# Mutating a nanobody against a HindI endonuclease subunit-like protein

The target was a bacterial protein, the Type I restriction enzyme HindI endonuclease subunit-like C-terminal domain-containing protein.

Target sequence: MRENLSEEELVIFDILTRPAPALSADERAEVKKVARDLLSRLKTLLVLNWRQKSAARSSLKLAIEDTLDSGLPRAYTPELYGQKCSAIFEHEYESYPEGDAGVYAGAG

Starting nanobody, numbered sequentially along the chain: EVQLVESGGGLVQTGGSLRLSCTASGSLSSIVDLGWYRQVPGTQYELVAGIVSSGRTAYEDSVKGRFTISRDNAKNTLYLQMNSLKPEDTGMYYCAGYDRETRRNSWGQGTQVTVSS

Backbone model:
């Protein structure tokens, strides 16, 4: 693999591909890019106590939906897209209960 | 690199209105998952409103029906219309989002909103 996924990115990639439709090598590379891009996009939204803040929760869900809709191969059906969006959100909910410390480093 | 600059803050009485602007030095369309965050000194940042690239929006419960987030890509500007302001809306307001070109978060320097009783 030319680019290594981090442990966090690998978990997202596993969620997206277990299960997956039949994917070509190029399509699988697209899914790896989605996993990497998704984690980076969500970090701004993982503010402290985001699970208790309706704007942060809803924005995270919308960002997941937009990222998967724009980036996943067409082989993912609408039903599978929905399942993956929910699975990614549940993963973020469980994995970042207090948010992500990196968000606070970017604020002035 | 796109820089974000907030303006439009100020002092206003309870019940008043303000319109915040966040202007990008380049193309605002390269920045996704835009939002308005606020902080009172000694507290944590709170996302009050967000807008994703598809145009869908999300709001914190305490501002729903009073605040409206919008963007004008032609003017490279993100807006927050704040109506029916309350003293608890007082804070430093920042616009922020994810810059897809640099793969980093972009934050403005903030604009102060003070709501007097």
């Amino acid at each position: 693999m030319r680019e290594n996924l981090s442990e966090e990115e690998l978990v997202i990639f596993d969620i997206l591909t277990r299960p997956a439709p039949a994917l070509s090598a190029d399509e699988r590379a697209e899914v790896k890019k989605v996993a990497r891009d998704l984690l980076s996009r969500l970090k701004t939204l993982l503010v402290l106590n985001w699970r208790q803040k309706s704007a942060a929760r809803s924005s995270l869900k919308l960002a997941i939906e937009d990222t998967l809709d724009s980036g996943l191969p067409r082989a993912y059906t609408p039903e599978l897209y929905g399942q993956k969006c929910s699975a990614i959100f549940e993963h973020e909910y469980e994995s970042y209960p207090e948010g992500d410390a990196g968000v606070y480093a970017g604020a002035g | 690199e796109v820089q974000l600059v907030e303006s439009g803050g100020g002092l206003v009485q309870t019940g008043g209105s303000l319109r915040l602007s966040c202007t990008a030095s380049g193309s605002l369309s390269s920045i996704v998952d835009l939002g308005w965050y606020r902080q009172v000194p000694g507290t944590q940042y709170e996302l009050v409103a967000g807008i994703v690239s598809s145009g869908r929006t999300a709001y914190e419960d305490s501002v729903k029906g009073r605040f409206t987030i919008s963007r004008d890509n032609a003017k490279n500007t993100l807006y927050l219309q704040m109506n029916s302001l309350k003293p608890e809306d007082t804070g430093m307001y920042y616009c922020a989002g994810y810059d897809r070109e640099t793969r980093r978060n972009s934050w403005g320097q903030g604009t102060q909103v003070t709501v007097s009783s």

All structures and binding effects described here were computed rather than measured.

1. The first mutant carried Ser54Thr in the binder's CDR2, where serine hydrogen-bonded to target Asp66 through both backbone and side chain. In silico, affinity declined relative to the parent, the starting nanobody. Threonine only grazed Asp66, perhaps because its extra methyl group disturbed the bonding geometry. A new salt bridge from binder Arg103 to target Asp37 did not compensate.

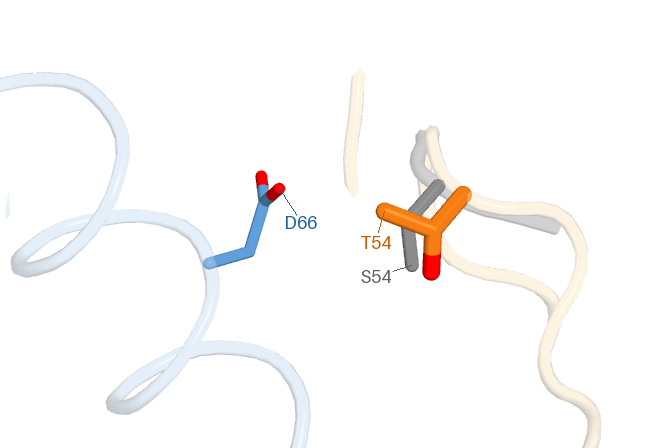
Ser54Thr beside target Asp66, with the old side chain in gray, the new one in orange and target residues in blue. In every panel, a dashed line is a polar contact in that particular model; the description keeps to bonds found in a majority of the models.

2. Val32Ile and Ala58Arg changed residues that rested against target Arg41 and Ser58, respectively. The bottom line was much poorer predicted binding. The mutant could not be placed reliably on the target. A long arginine may not have fitted the space that held alanine, although neither mutation was tried alone.

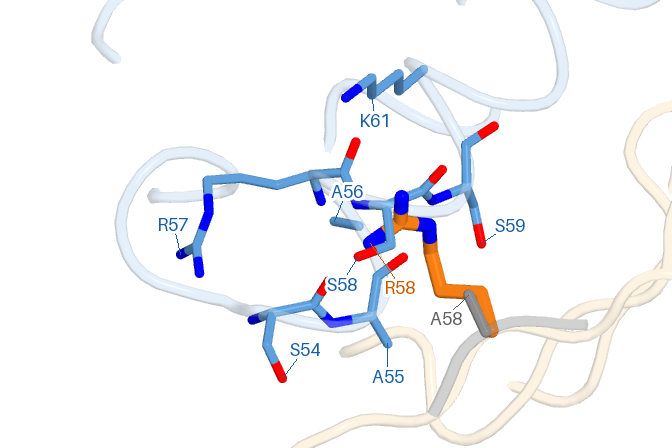
Ala58Arg laid onto the parent's pose, with target residues Ser54 through Ser59 and Lys61.

3. Gly50Thr replaced a CDR2 glycine that brushed target Ser59, while Tyr98Met replaced a CDR3 tyrosine lying against target Ser40 and Arg41. This binder was a comparable hit in the predictions, so the parent stayed. Thr50 packed against Ser59 and Met98 kept Arg41, but the pose shifted. Gains elsewhere may have been offset by contacts lost at binder Tyr37 and Leu47.

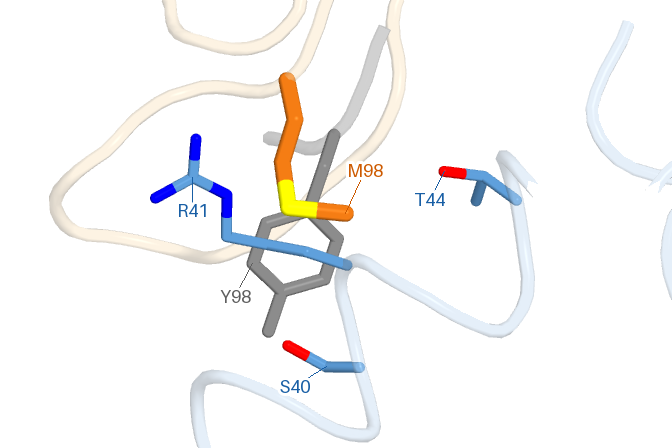
Tyr98Met with target Ser40, Arg41 and Thr44.

4. Val52Ile came with Asn105Met. The CDR2 valine touched target Leu62 and Asp66, and the CDR3 asparagine hydrogen-bonded to and packed against target Thr44. The pair improved predicted binding, and this mutant became the parent. Both new side chains kept those partners, though the Thr44 hydrogen bond was gone. Binder Asp33 also settled against target Arg41 and Leu45, and binder Tyr98 gained a hydrogen bond to target Ser40. Larger nonpolar side chains plausibly fitted these helical surfaces better, but neither mutation could be credited alone.

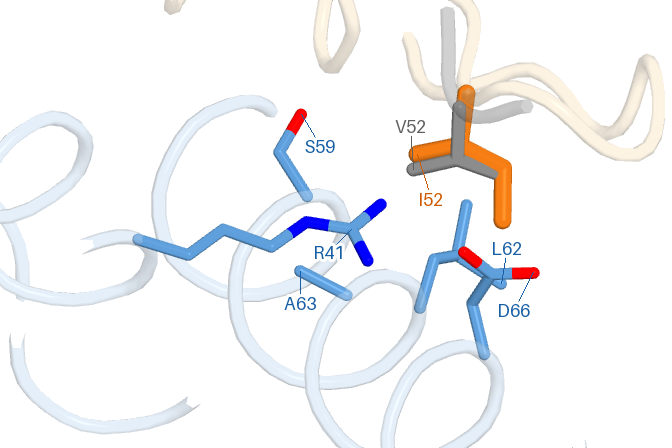
Val52Ile among target Arg41, Ser59, Leu62, Ala63 and Asp66.

5. Arg56Asn removed a CDR2 arginine that leaned on target Leu62 and formed a salt bridge with target Glu65. Against the target, this form was predicted to perform on a par with the parent, which was retained. Asparagine kept the Leu62 contact without the bridge, suggesting that the charge pair was dispensable in this background.

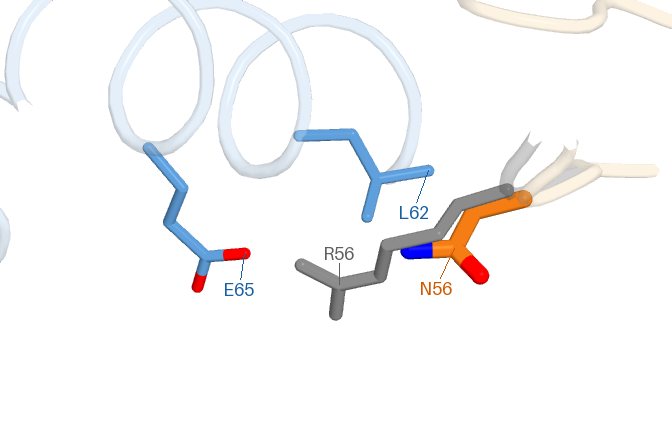
Arg56Asn with target Leu62 and Glu65.

6. Gly50Thr returned alongside Met105Leu. The glycine scarcely reached target Ser59, and the methionine lay against target Thr44. Computed affinity was level with the parent's, and neither mutation was kept. Thr50 packed against Ser59 and Leu105 against Thr44, while binder Ala58 lost target Ser58. Leucine seemed a workable nonpolar substitute, and the added threonine contact again brought no evident net gain.

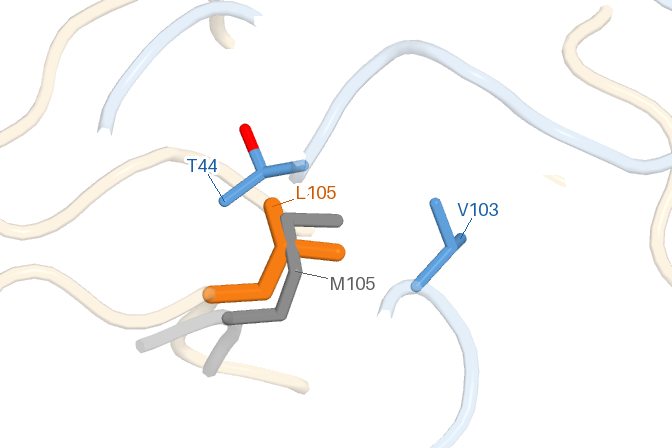
Met105Leu with target Thr44 and Val103.

7. Asp33Ile was paired with Tyr98Glu. The CDR1 aspartate formed a salt bridge with target Arg41 and touched target Leu45; the tyrosine hydrogen-bonded to target Ser40 and also covered target Arg41 and Thr44. The verdict was far poorer predicted binding, with no dependable pose. Losing the charge partner of Arg41 was a plausible cause, but so was placing a glutamate on the helix bearing target Asp37.

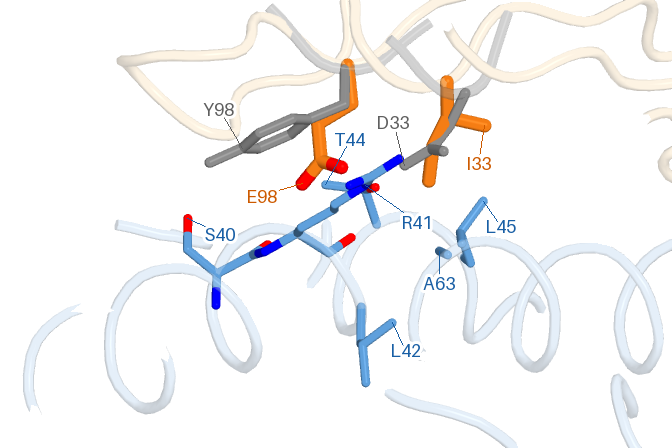
Asp33Ile and Tyr98Glu laid onto the parent's pose, near target Ser40, Arg41, Thr44 and Leu45.

8. Thr57Glu altered a CDR2 residue at the fringe of target Leu62, and Arg103Tyr replaced the CDR3 arginine bridging to target Asp37. This binder was a much weaker predicted hit than the parent. The pose shifted, Glu57 found no stable partner, and Tyr103 only skimmed target Thr44. Both mutations made the binder more negative, which may have been unfavorable near the target's acidic residues.

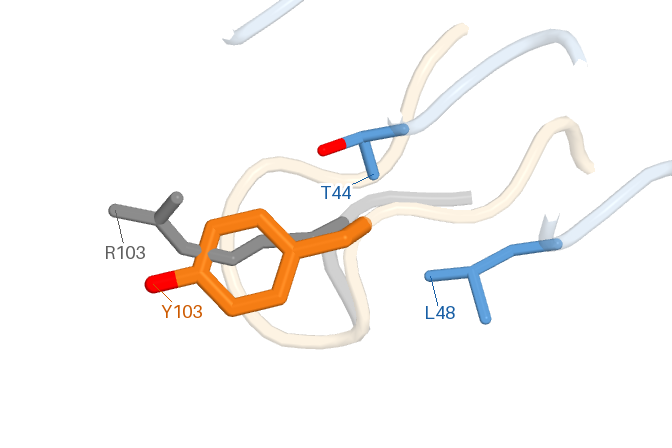
Arg103Tyr near target Thr44 and Leu48, with the parent laid onto the mutant's pose.

9. Arg103Asn changed the same arginine, the partner of target Asp37, on its own. It greatly weakened predicted binding, and no trustworthy pose emerged. This time the effect belonged to one position, suggesting that a short, neutral amide could not supply the reach or charge of arginine.

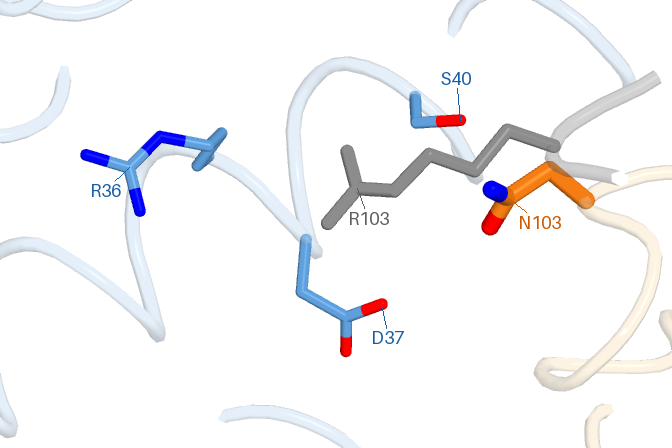
Arg103Asn with target Arg36, Asp37 and Ser40.

10. Arg56Lys and Arg103Lys exchanged the arginines paired with target Glu65 and Asp37, respectively. In the modelled complex, this form performed about as well as the parent, which stayed in place. Lys56 still touched target Leu62, Lys103 had no persistent contact, and both salt bridges disappeared. A long, positive side chain at 103 therefore seemed to matter more than that particular bridge.

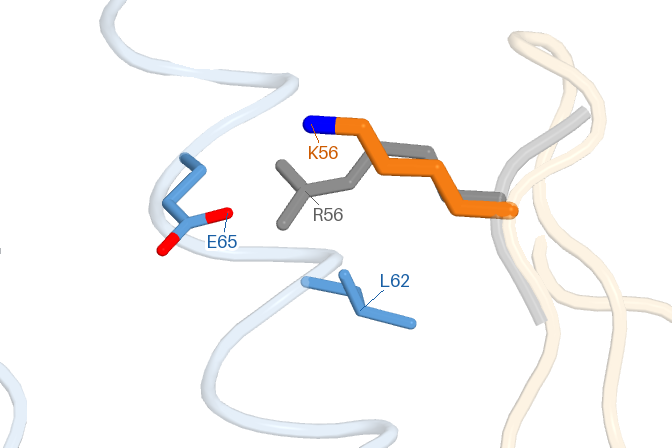
Arg56Lys with target Leu62 and Glu65.

11. Ala58Ser and Arg103Gly replaced the alanine against target Ser58 and the arginine bridging to target Asp37. In silico, affinity fell far below the parent's. The binder adopted a different pose, with Ser58 just reaching target Leu62 and Gly103 just reaching target Thr44. This fitted a need for positive charge at 103, though the serine may also have contributed.

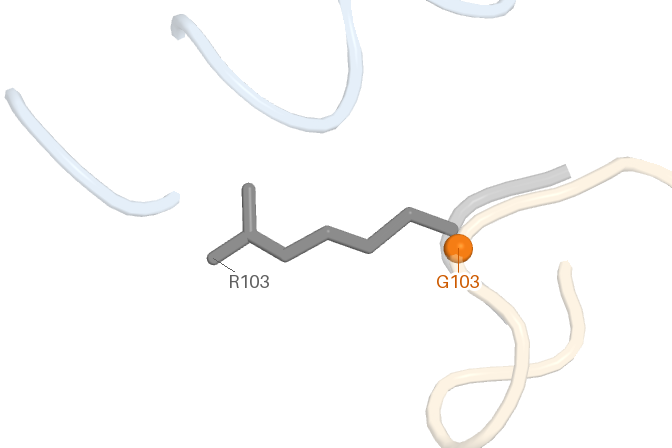
Arg103Gly with the parent laid onto the mutant's pose and no target residue near enough to draw.

12. Tyr98Ala removed the ring that lay across target Ser40, Arg41 and Thr44, along with its hydrogen bond to Ser40. The upshot was improved predicted binding, making this the new parent. Ala98 touched only Thr44. Binder Arg103 gave up its bridge to target Asp37 and moved against Ser40, while framework Glu60 and Asp61 gained contacts with target Ser54. Removing the bulky ring may have let the rest of the binder seat better.

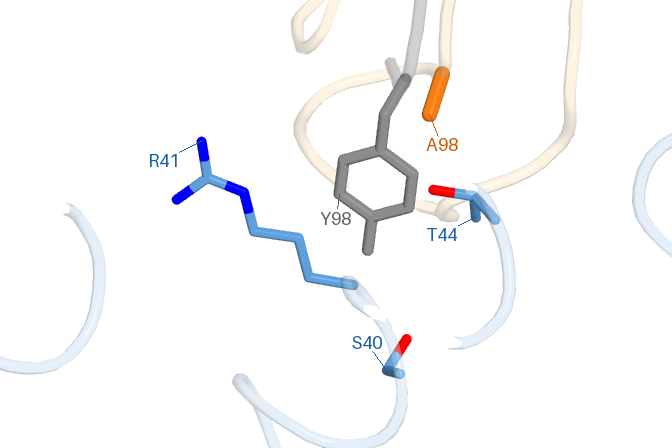
Tyr98Ala with target Ser40, Arg41 and Thr44.

13. Arg56Asn was tried on this new parent, where arginine still contacted target Leu62 and bridged to target Glu65. The resulting binder was a weaker predicted hit. Asparagine again kept only Leu62. In the framework, Gln44 lost a hydrogen bond to target Asn49 and Tyr45 gained one to target Tyr104. These contacts did not clearly explain why a previously neutral mutation now carried a cost.

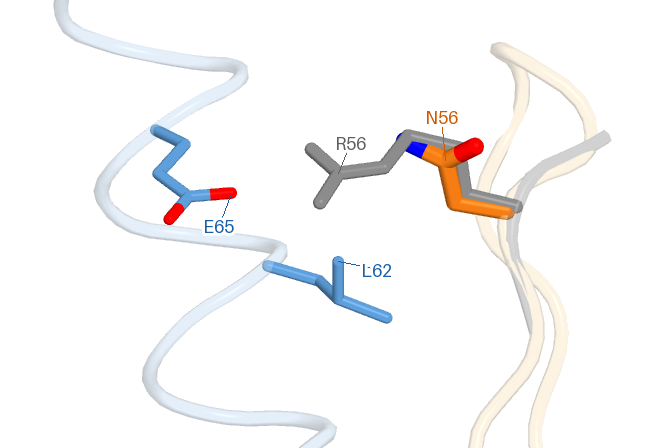
Arg56Asn in the Ala98 background, with target Leu62 and Glu65.

14. Val32Gly in CDR1 and Ser53Thr in CDR2 changed two residues that had no lasting target contact in the parent. Together they improved predicted binding, and both were carried forward. Gly32 remained out of contact, but Thr53 hydrogen-bonded to target Arg41. Binder Ser54 regained a hydrogen bond to target Asp66, and framework Tyr37 and Leu47 packed against target Val47 and Ala56. The Arg41 bond may have helped, as may a more flexible CDR1; the two effects were not separated.

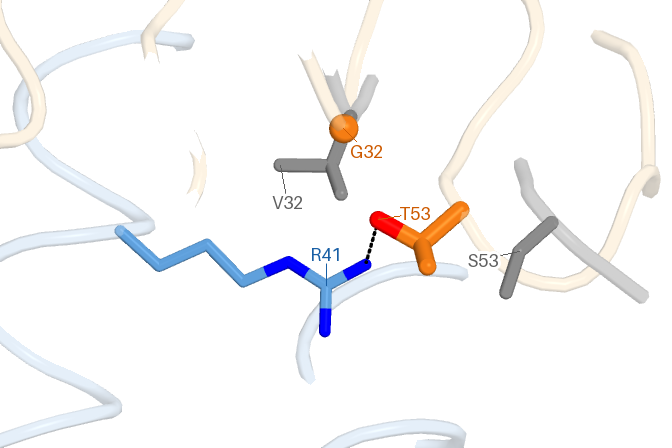
Ser53Thr and Val32Gly with target Arg41.

15. Ser54Thr and Arg56Lys replaced the serine hydrogen-bonded to target Asp66 and the arginine contacting target Leu62 and Glu65. Against the target, this form was predicted to match the parent, and it was not adopted. Thr54 rested on Asp66 and Lys56 on Leu62, without the hydrogen bond or salt bridge. Threonine packed more closely than in the first mutant, which might explain why it was tolerated here.

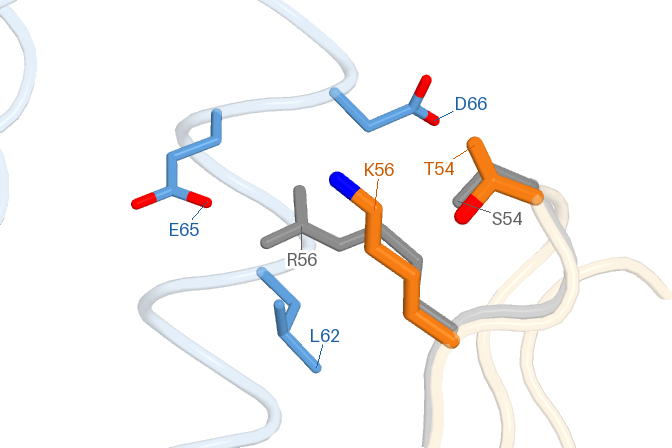
Arg56Lys and Ser54Thr with target Leu62, Glu65 and Asp66.

16. Met105Glu replaced the methionine lying against target Thr44 and Val103. Computed affinity declined relative to the parent. Glutamate kept Val103 but lost Thr44, and binder Trp107 lost target Gly106. A carboxylate, which is costly to shield from water, probably suited this patch less well than methionine or leucine.

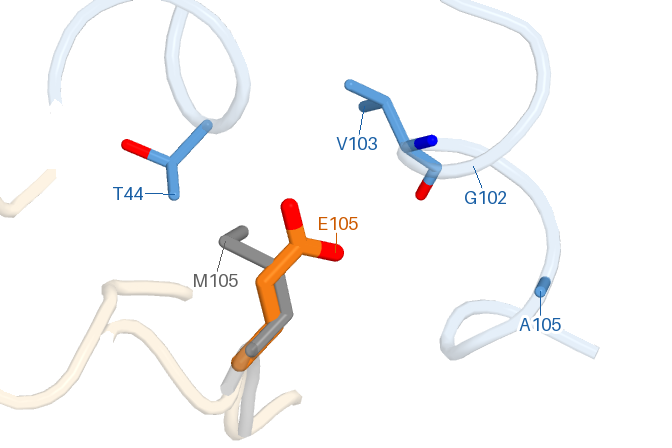
Met105Glu with target Thr44, Gly102, Val103 and Ala105.

The best design was mutant 14, carrying Val32Gly, Val52Ile, Ser53Thr, Tyr98Ala and Asn105Met. It was predicted to bind far better than the starting nanobody, with a confidently modelled interface.

Final sequence: EVQLVESGGGLVQTGGSLRLSCTASGSLSSIGDLGWYRQVPGTQYELVAGIITSGRTAYEDSVKGRFTISRDNAKNTLYLQMNSLKPEDTGMYYCAGADRETRRMSWGQGTQVTVSS

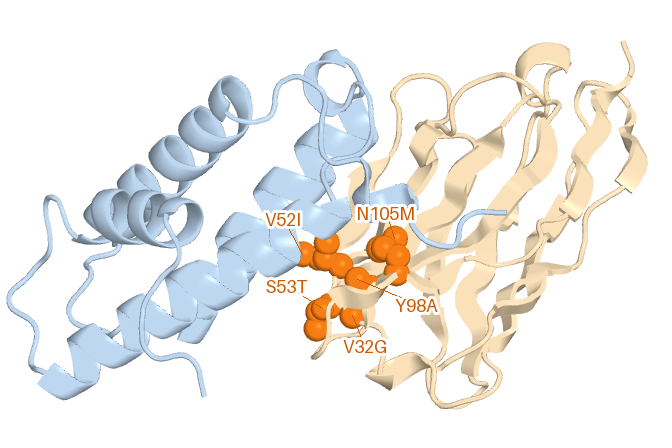
The final complex, with the target in pale blue, the binder in pale orange and side chains that differ from the start as orange spheres.

Along the target helix bearing Arg41 and Thr44, the predictions favored a binder with an acidic Asp33 and a hydrogen-bonding Thr53 facing Arg41, a small residue at 98 and a nonpolar one at 105. A long, positive side chain at binder position 103 was the clearest preference, even though Arg103 ended up near the like-charged target Arg41. Around target Leu62, Glu65 and Asp66, the favored CDR2 offered nonpolar Ile52, hydrogen-bonding Ser54 and a positive residue at 56. The gains with Ile52 and Thr53 were seen only in pairs, with Met105 and Gly32 respectively.

The unmutated framework carried much of the remaining interface. Its Tyr37, Tyr45, Leu47 and Trp107 covered largely nonpolar target surfaces, while Glu46, Glu60 and Asp61 engaged target Lys53, Ser54 and Ala55. The predictions argued against a neutral residue at binder position 103 or an acidic one at 105 and, less certainly because these changes came in pairs, against losing Asp33 or enlarging Ala58. Ser54Thr and Arg56Asn were at best neutral, depending on the surrounding sequence.